# Fitting a nanobody to the strands of a glyoxalase

A protein surface built from strands and loops poses a double problem: a binder must cover oily side chains while supplying partners for the polar groups that it strips of water. Here the target is a glyoxalase from Pseudomonadota, whose site mixes aromatic, aliphatic and charged residues, and the binder is a 119-residue nanobody. All structures and binding outcomes below are computer predictions, not measurements.

Target sequence (possibly a single domain): MTPNGDWTFDHVNFHVASDAPILKFFADVLGWKPGPRPAFPFSGTWLYQHDDALIHLVDAEGDQPELVFSHICFRTQQEAADVLAKVRASGMPYQVRRHPERAVAQIFVQMPGAIVLELEARLSGPLEEARDY

Starting nanobody: QVQLVESGGGLVQPGGSLRLSCAASGFAFSYFDMYWVRQAPGKGPEWLSHMSASGSTAKYTDSVKGRFTISRDNAKNTLYLQMNSLKPDDTAVYYCVARHEYVPPLEYWGQGTQVTVSS

Folding the sequences together gives this model.
Amino acid sequence: MTPNGDWTFDHVNFHVASDAPILKFFADVLGWKPGPRPAFPFSGTWLYQHDDALIHLVDAEGDQPELVFSHICFRTQQEAADVLAKVRASGMPYQVRRHPERAVAQIFVQMPGAIVLELEARLSGPLEEARDY
Amino acid sequence: QVQLVESGGGLVQPGGSLRLSCAASGFAFSYFDMYWVRQAPGKGPEWLSHMSASGSTAKYTDSVKGRFTISRDNAKNTLYLQMNSLKPDDTAVYYCVARHEYVPPLEYWGQGTQVTVSS
């Protein structure tokens, strides 16, 4: 049994054609406001309740709908290699990315149909399958 | 398990034509944008063409525009590249690439098929 095997909800990710109307809605109705965001190679905005960036917005390219659901993320303190072994055993399609600023891996798993889950796990050593952005 | 399997490559004379196919399995093909990417020996990858997940939008680089046509059949989980007026500079390994339209980190590559344009 690994310590801190629990999973915590981290965020919901959306793609947006324009963030101004969406930013206003989350600020006015929920009180969630822009805050710090890691240096990803694509532009976007993270919306915070207190210290939690619960909504991640990614700026859409081209003629996308104004707001499109992308994925949901959970995080764990488990080591990424251990999580990945379980994901491989599940037979579900996946890809692994190395976070650009933190020692974590982002494991994107395609559920049946349209749903994608992001699993964020601690990355304390090399992981051959993990790709940089 | 995810697979992208390219076929249709081979040896062809300059001015000739080839049609590449990419058979996809193990993932929800209709939610993925599709690409053709080629890599010639000693060169970096060249992203030639893009086909939207729905099949409604196709884009090309200048080097192949007017000669190559990308298409897809979501019912058959297959991507195609019709290559006409082939030139020796088109010699490369051609890869099929799938990238989820709303989760780009979810990206898959085929093993590639060799295209050789030579007299």

Numbering runs sequentially along each chain, not by an antibody scheme. Every mutation is in the nanobody, and each design is compared with the reference, the best design so far. At the start, the CDR3 loop makes most of the contacts, with help from CDR1 and framework residue V2.

## CDR3 along the target's strands

What do V103L, P104H and Y108F, all in CDR3, do to the starting design?

Prediction: It binds much more weakly. V103 had nestled among target S70, H71, F108 and V116, P104 lay against target H15, and Y108 only grazed the surface. The new complex cannot be modelled reliably. Leucine may be too long for valine's niche, but the three effects cannot be separated.

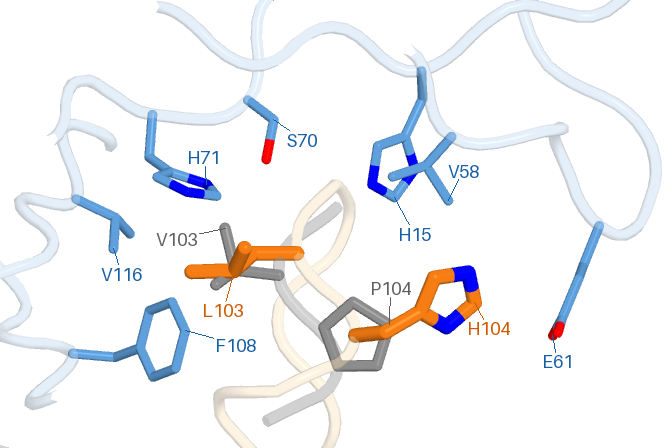
V103L and P104H near target H15, S70, H71 and F108, with old side chains gray, new ones orange and target residues blue. Dashes in these pictures mark polar contacts in a single prediction; the discussion ignores those that don't recur across predictions.

How does P104F fare alongside A28S in CDR1 and T57S in CDR2?

Prediction: Affinity is lower. A28 only skimmed target Q110 and T57 had no lasting contact, which makes the replacement of P104 beside target H15 the natural suspect. With no dependable pose, that remains a guess.

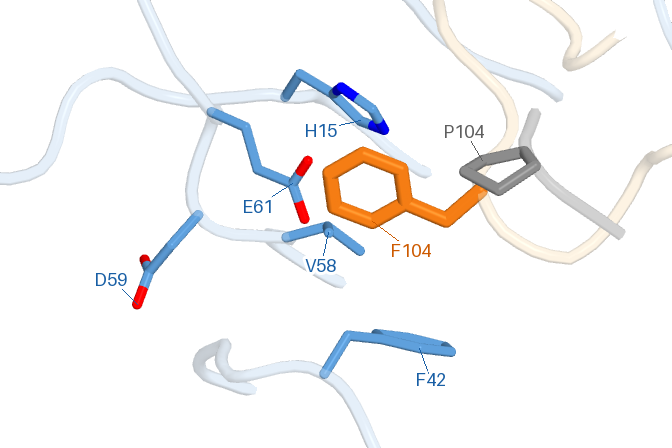
P104F with target H15, F42, V58 and E61.

What happens at the end of CDR3 with E107L and Y108H?

Prediction: The pair is severely damaging. E107 made a backbone hydrogen bond with target Q95, and Y108 lightly touched target P93, Y94 and Q95. The new placement is uncertain. Leucine keeps its backbone groups but removes a negative charge near target R97, a possible cost.

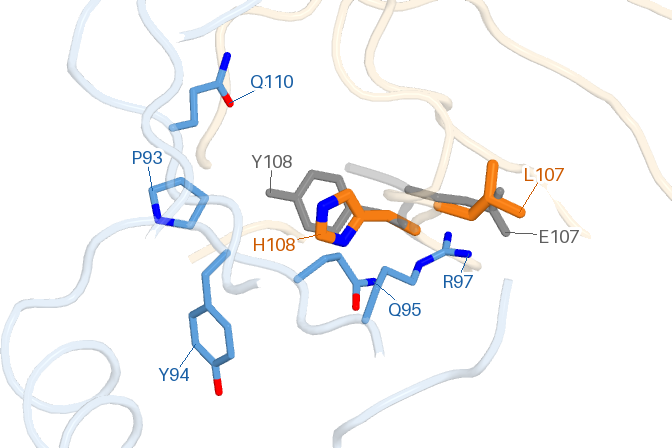
E107L and Y108H laid onto the reference pose, near target Y94, Q95 and R97.

## CDR1 and the middle of CDR3

What follows from F27L in CDR1 and L106I in CDR3?

Prediction: Binding is impaired, and no reliable pose emerges. F27 brushed target P93 and Q110, while L106 rested against target Y94, F108 and V116. Isoleucine is as oily as leucine but branches nearer the backbone, so it may fit this patch poorly. F27L could also contribute.

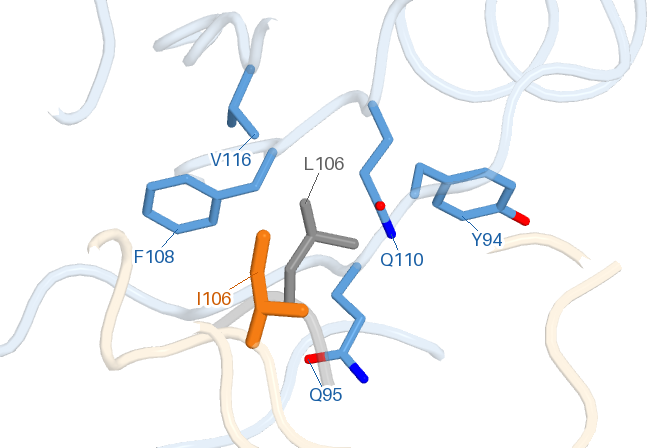
L106I with target Y94, F108 and V116.

And if the mutations are F32H and H100V?

Prediction: Affinity is far lower. F32 in CDR1 leaned on target Q110, and H100 in CDR3 on target V116. Both rings may supply shape that their replacements lack, though the model is too uncertain to show it.

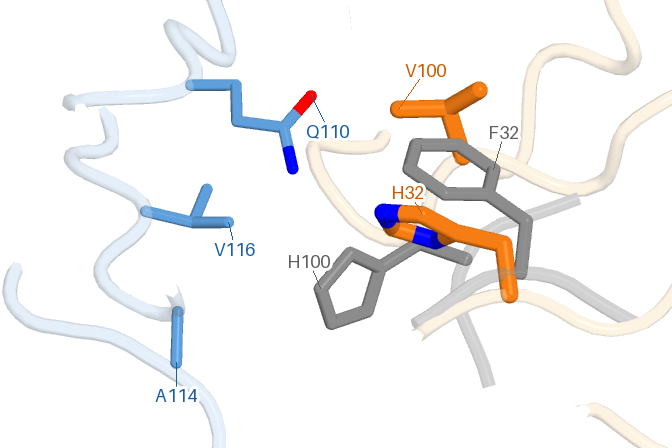
F32H and H100V laid onto the reference pose, beside target Q110, A114 and V116.

What is the effect of Y31H in CDR1 with P104W and P105A in CDR3?

Prediction: The design binds more tightly and becomes the reference. Where proline met only target H15, W104 also reaches target F42, V58 and E61. A105 loses proline's packing against target R97 but keeps the backbone hydrogen bond to it and the contacts with target F108 and Y133. H31 retains target A114 but leaves G113, and binder R99 gains a salt bridge to target E61. Tryptophan's broad ring is a plausible source of the gain, although it is not tested alone.

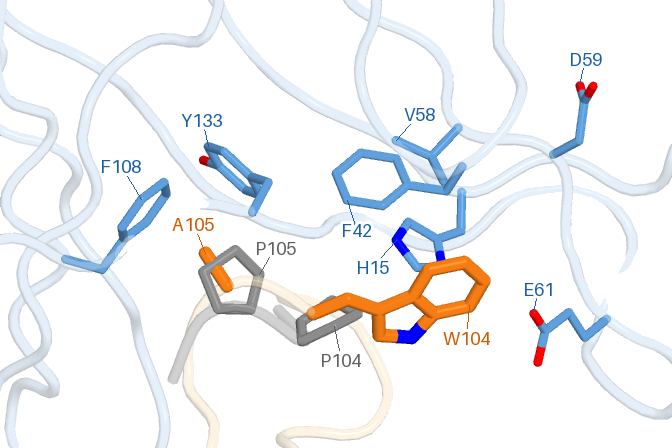
P104W and P105A among target H15, F42, V58, E61, F108 and Y133.

How does this reference respond to G26K in CDR1 and Y102L in CDR3?

Prediction: Both are tolerated, with affinity about the same, so the reference stays. K26 grazes target P93 as glycine did. L102 reproduces tyrosine's backbone hydrogen bonds to target H15 and S70 and its packing against those residues and V68, although binder V103 loses touch with S70. Position 102 apparently need not be aromatic.

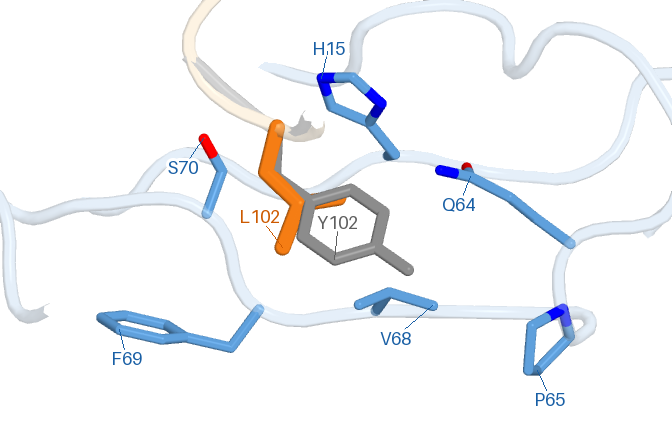
Y102L with target H15, V68 and S70.

What about W104H and A105I?

Prediction: This design binds more weakly. H104 merely skims target H15, giving up tryptophan's contacts with target F42, V58 and E61. I105 touches target R97, F108 and Y133 but lacks alanine's backbone hydrogen bond, and the salt bridge from binder R99 disappears. These losses seem to outweigh new contacts between binder L106 and target Y94 and Q95.

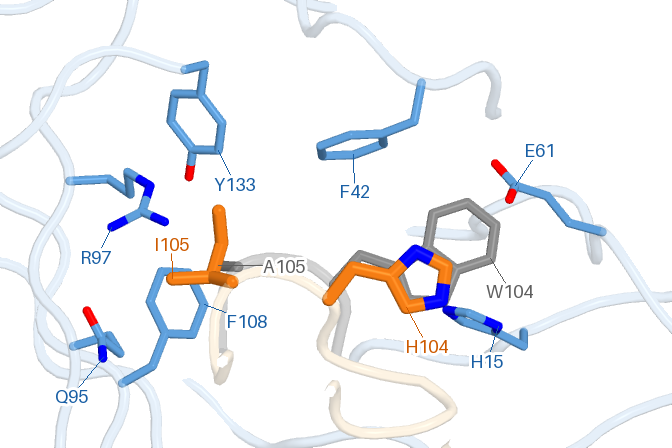
W104H and A105I near target H15, F42, R97 and F108.

How do A28T and A105E change the picture?

Prediction: They are advantageous, and this design becomes the reference. T28, like alanine, only brushes target Q110. E105 keeps alanine's backbone bond to target R97 and its contacts with target F108 and Y133, and extends to target F42. Binder E101 gains a backbone hydrogen bond with target Q64, while Y102 loses packing against target S70. Glutamate's longer chain may help by covering more aromatic surface; it forms no modelled salt bridge.

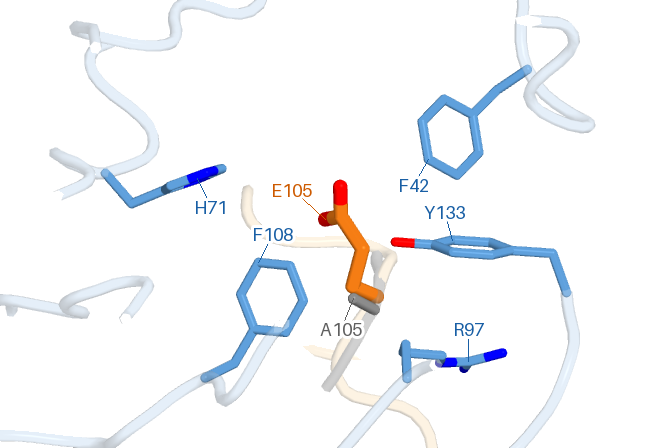
A105E with target F42, R97, F108 and Y133.

What comes of the smaller side chains in F32G and Y102T?

Prediction: Affinity is lower. G32 loses the contact with target Q110. T102 keeps the backbone bonds to target H15 and S70 but no longer covers target Q64 and V68. Binder H31 and E101 also lose contacts, and a new salt bridge from binder E107 to target R97 does not make up the difference. Backbone bonds seem to need side-chain packing around them.

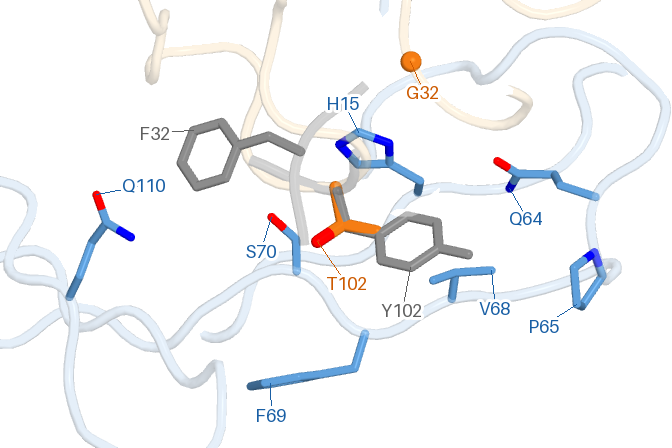
F32G and Y102T with target H15, Q64, V68, S70 and Q110.

## The length of CDR3 and its CDR1 neighbours

What do V103W, E105Q and Y108L do together?

Prediction: They strongly impair binding and leave the pose unresolved. Tryptophan may overfill valine's niche among target S70, H71, F108 and V116. Glutamine removes the charge of E105, and leucine cannot repeat the hydrogen bonds that Y108 makes in this reference to target Q110 and the backbone of Y94. Any of these could matter.

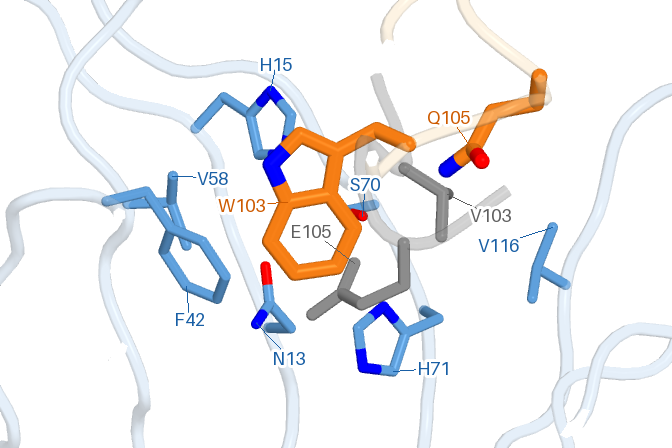
V103W and E105Q near target F42, S70, H71 and V116.

How does the design with H31F, R99F and Y108N compare?

Prediction: It binds far more weakly. H31 touched target A114, R99 paired with target E61, and Y108 hydrogen-bonded to target Y94 and Q110. No trustworthy structure shows what survives, but phenylalanine cannot form R99's salt bridge, and asparagine lacks tyrosine's reach.

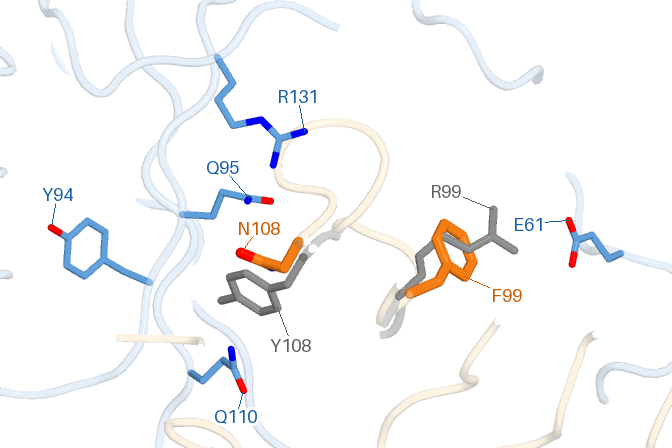
R99F and Y108N laid onto the reference pose, near target E61, Y94 and Q110.

What is the outcome of F32R with E107Y?

Prediction: The pair is damaging. R32 loses the contact with target Q110, and Y107 keeps glutamate's backbone bond with target Q95 but not the one with target R131. The nanobody shifts: its Y102 now meets target Q110, A114 and V116, while its R99 and E101 lose their links to target E61 and Q64. Both mutations make the binder more positive, which may be unwelcome near the target's arginines.

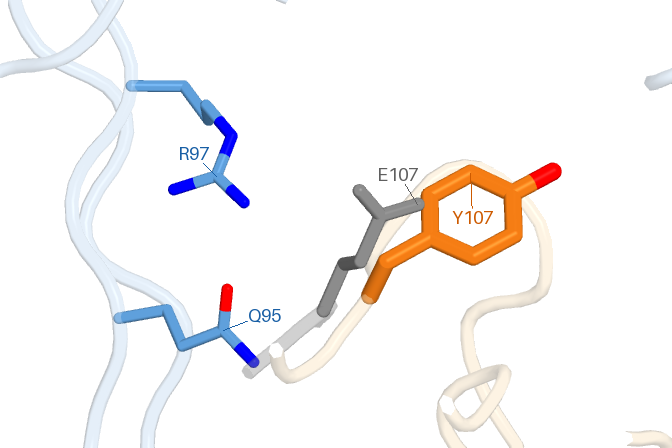
E107Y with target Q95 and R97.

What results from G26V, K59H and Y102Q, one in each CDR?

Prediction: Binding is weaker. V26 loses glycine's faint touch on target P93, and position 59 has no stable contact before or after. Q102 retains the backbone bonds and the contact with target V68 but leaves target Q64, as does binder E101. Since leucine was tolerated, glutamine may be too polar here, though the other mutations cloud the comparison.

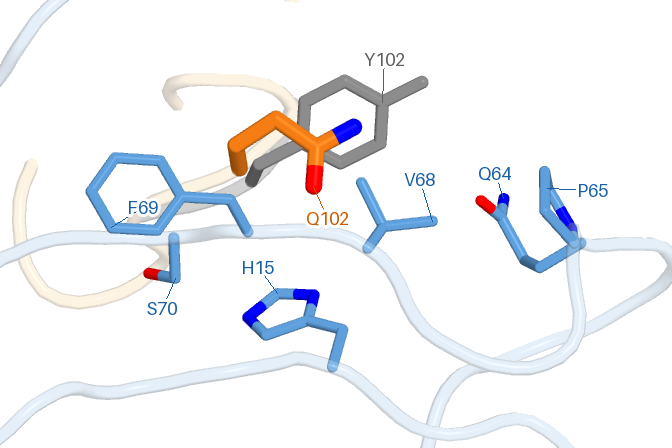
Y102Q with target H15, Q64, V68 and S70.

What happens with F32I, E105K and L106R?

Prediction: Affinity is much lower, with no reliable placement. F32 lay against target Q110, E105 bonded through the backbone to target R97, and L106 covered target F108, Q110 and V116. Lysine could repel R97, and arginine would bring charge into a largely oily patch.

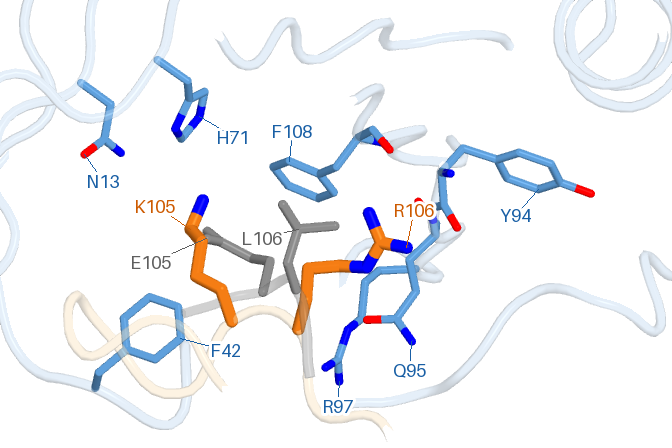
E105K and L106R laid onto the reference pose, near target Y94, R97 and F108.

How do Y102F and L106S fare?

Prediction: They are highly damaging, and the pose is uncertain. Y102F removes only a hydroxyl from the residue covering target Q64 and V68, at a position that accepted leucine. L106S is therefore the likelier cause, since small, polar serine would leave target F108 and V116 poorly covered.

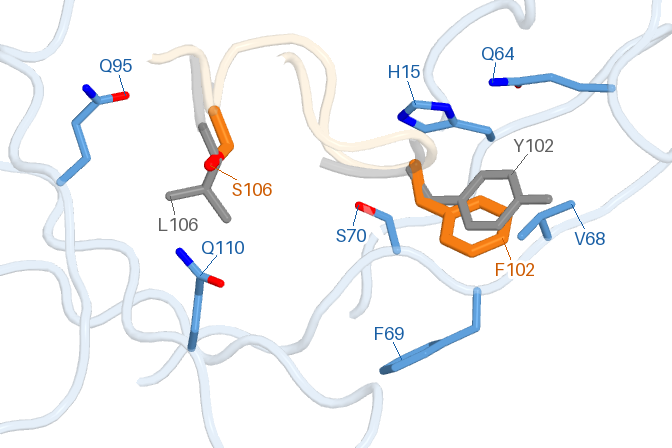
Y102F and L106S laid onto the reference pose, with target Q64, V68, Q95 and Q110.

What do E107D and Y108F do at the end of CDR3?

Prediction: They improve binding, and the design becomes the reference. D107 keeps the backbone bond with target Q95 and forms salt bridges to target R97 and R131, so the shorter acid seems to place its charge better. Binder F108 trades tyrosine's hydrogen bonds for packing against target Y94. Binder V2 gains contact with target P93, L106 with target Y94, and T28 makes a backbone bond with target Q110, while H31 leaves target A114. Y108F also appeared in the first, much weaker design, so a combination's result need not apply to each member.

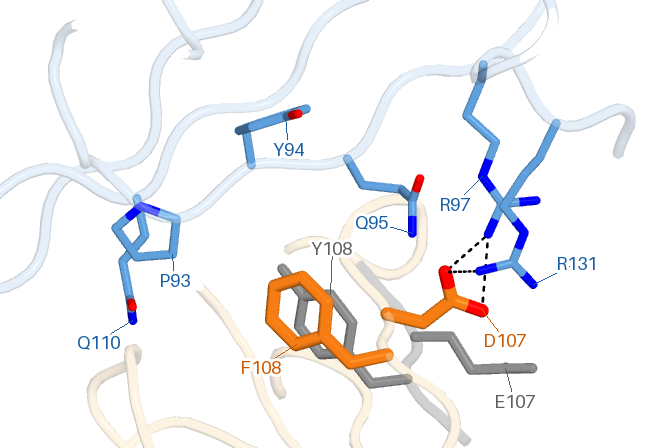
E107D and Y108F with target Y94, Q95, R97 and R131.

## The whole interface

The best design overall carries A28T, Y31H, P104W, P105E (by way of alanine), E107D and Y108F. It is predicted to bind far more tightly than the starting nanobody, with a confidently modelled interface.

Final nanobody: QVQLVESGGGLVQPGGSLRLSCAASGFTFSHFDMYWVRQAPGKGPEWLSHMSASGSTAKYTDSVKGRFTISRDNAKNTLYLQMNSLKPDDTAVYYCVARHEYVWELDFWGQGTQVTVSS

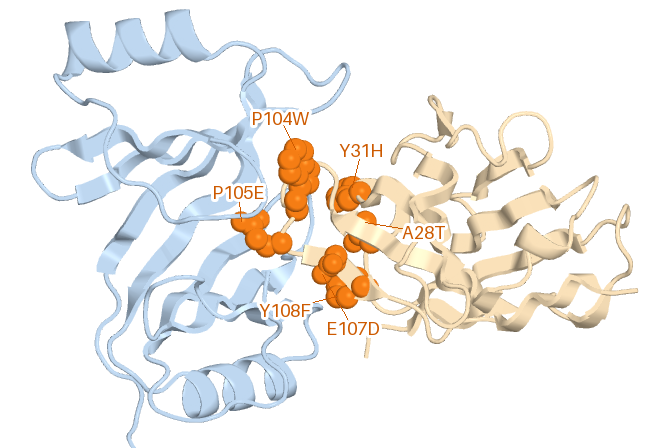
The final complex, with the target pale blue, the binder pale orange and side chains that differ from the start shown as orange spheres.

Because mutations always came in groups, the preferences at single positions are inferences. The predictions favor an interface carried by CDR3 positions 99 to 108, with backbone hydrogen bonds to target H15, Q64, S70, Q95 and R97. Its core is hydrophobic: tyrosine or leucine at 102 over target V68, compact valine at 103, broad tryptophan at 104 across target H15, F42 and V58, and leucine at 106 against target Y94, F108 and V116.

Around that core, they favor arginine at 99 for target E61, glutamate at 105 along the target's aromatic rings, and aspartate at 107 for target R97 and R131. Binder H100, F32 and F108 add ring contacts with target V116, Q110 and Y94, respectively.

The changes to avoid, judging by the designs predicted to bind more weakly, are enlarging V103, shrinking W104, replacing F32 or L106, putting small or polar side chains such as threonine or glutamine at 102, removing the charge at 99 or 107, and bringing positive charge near target R97.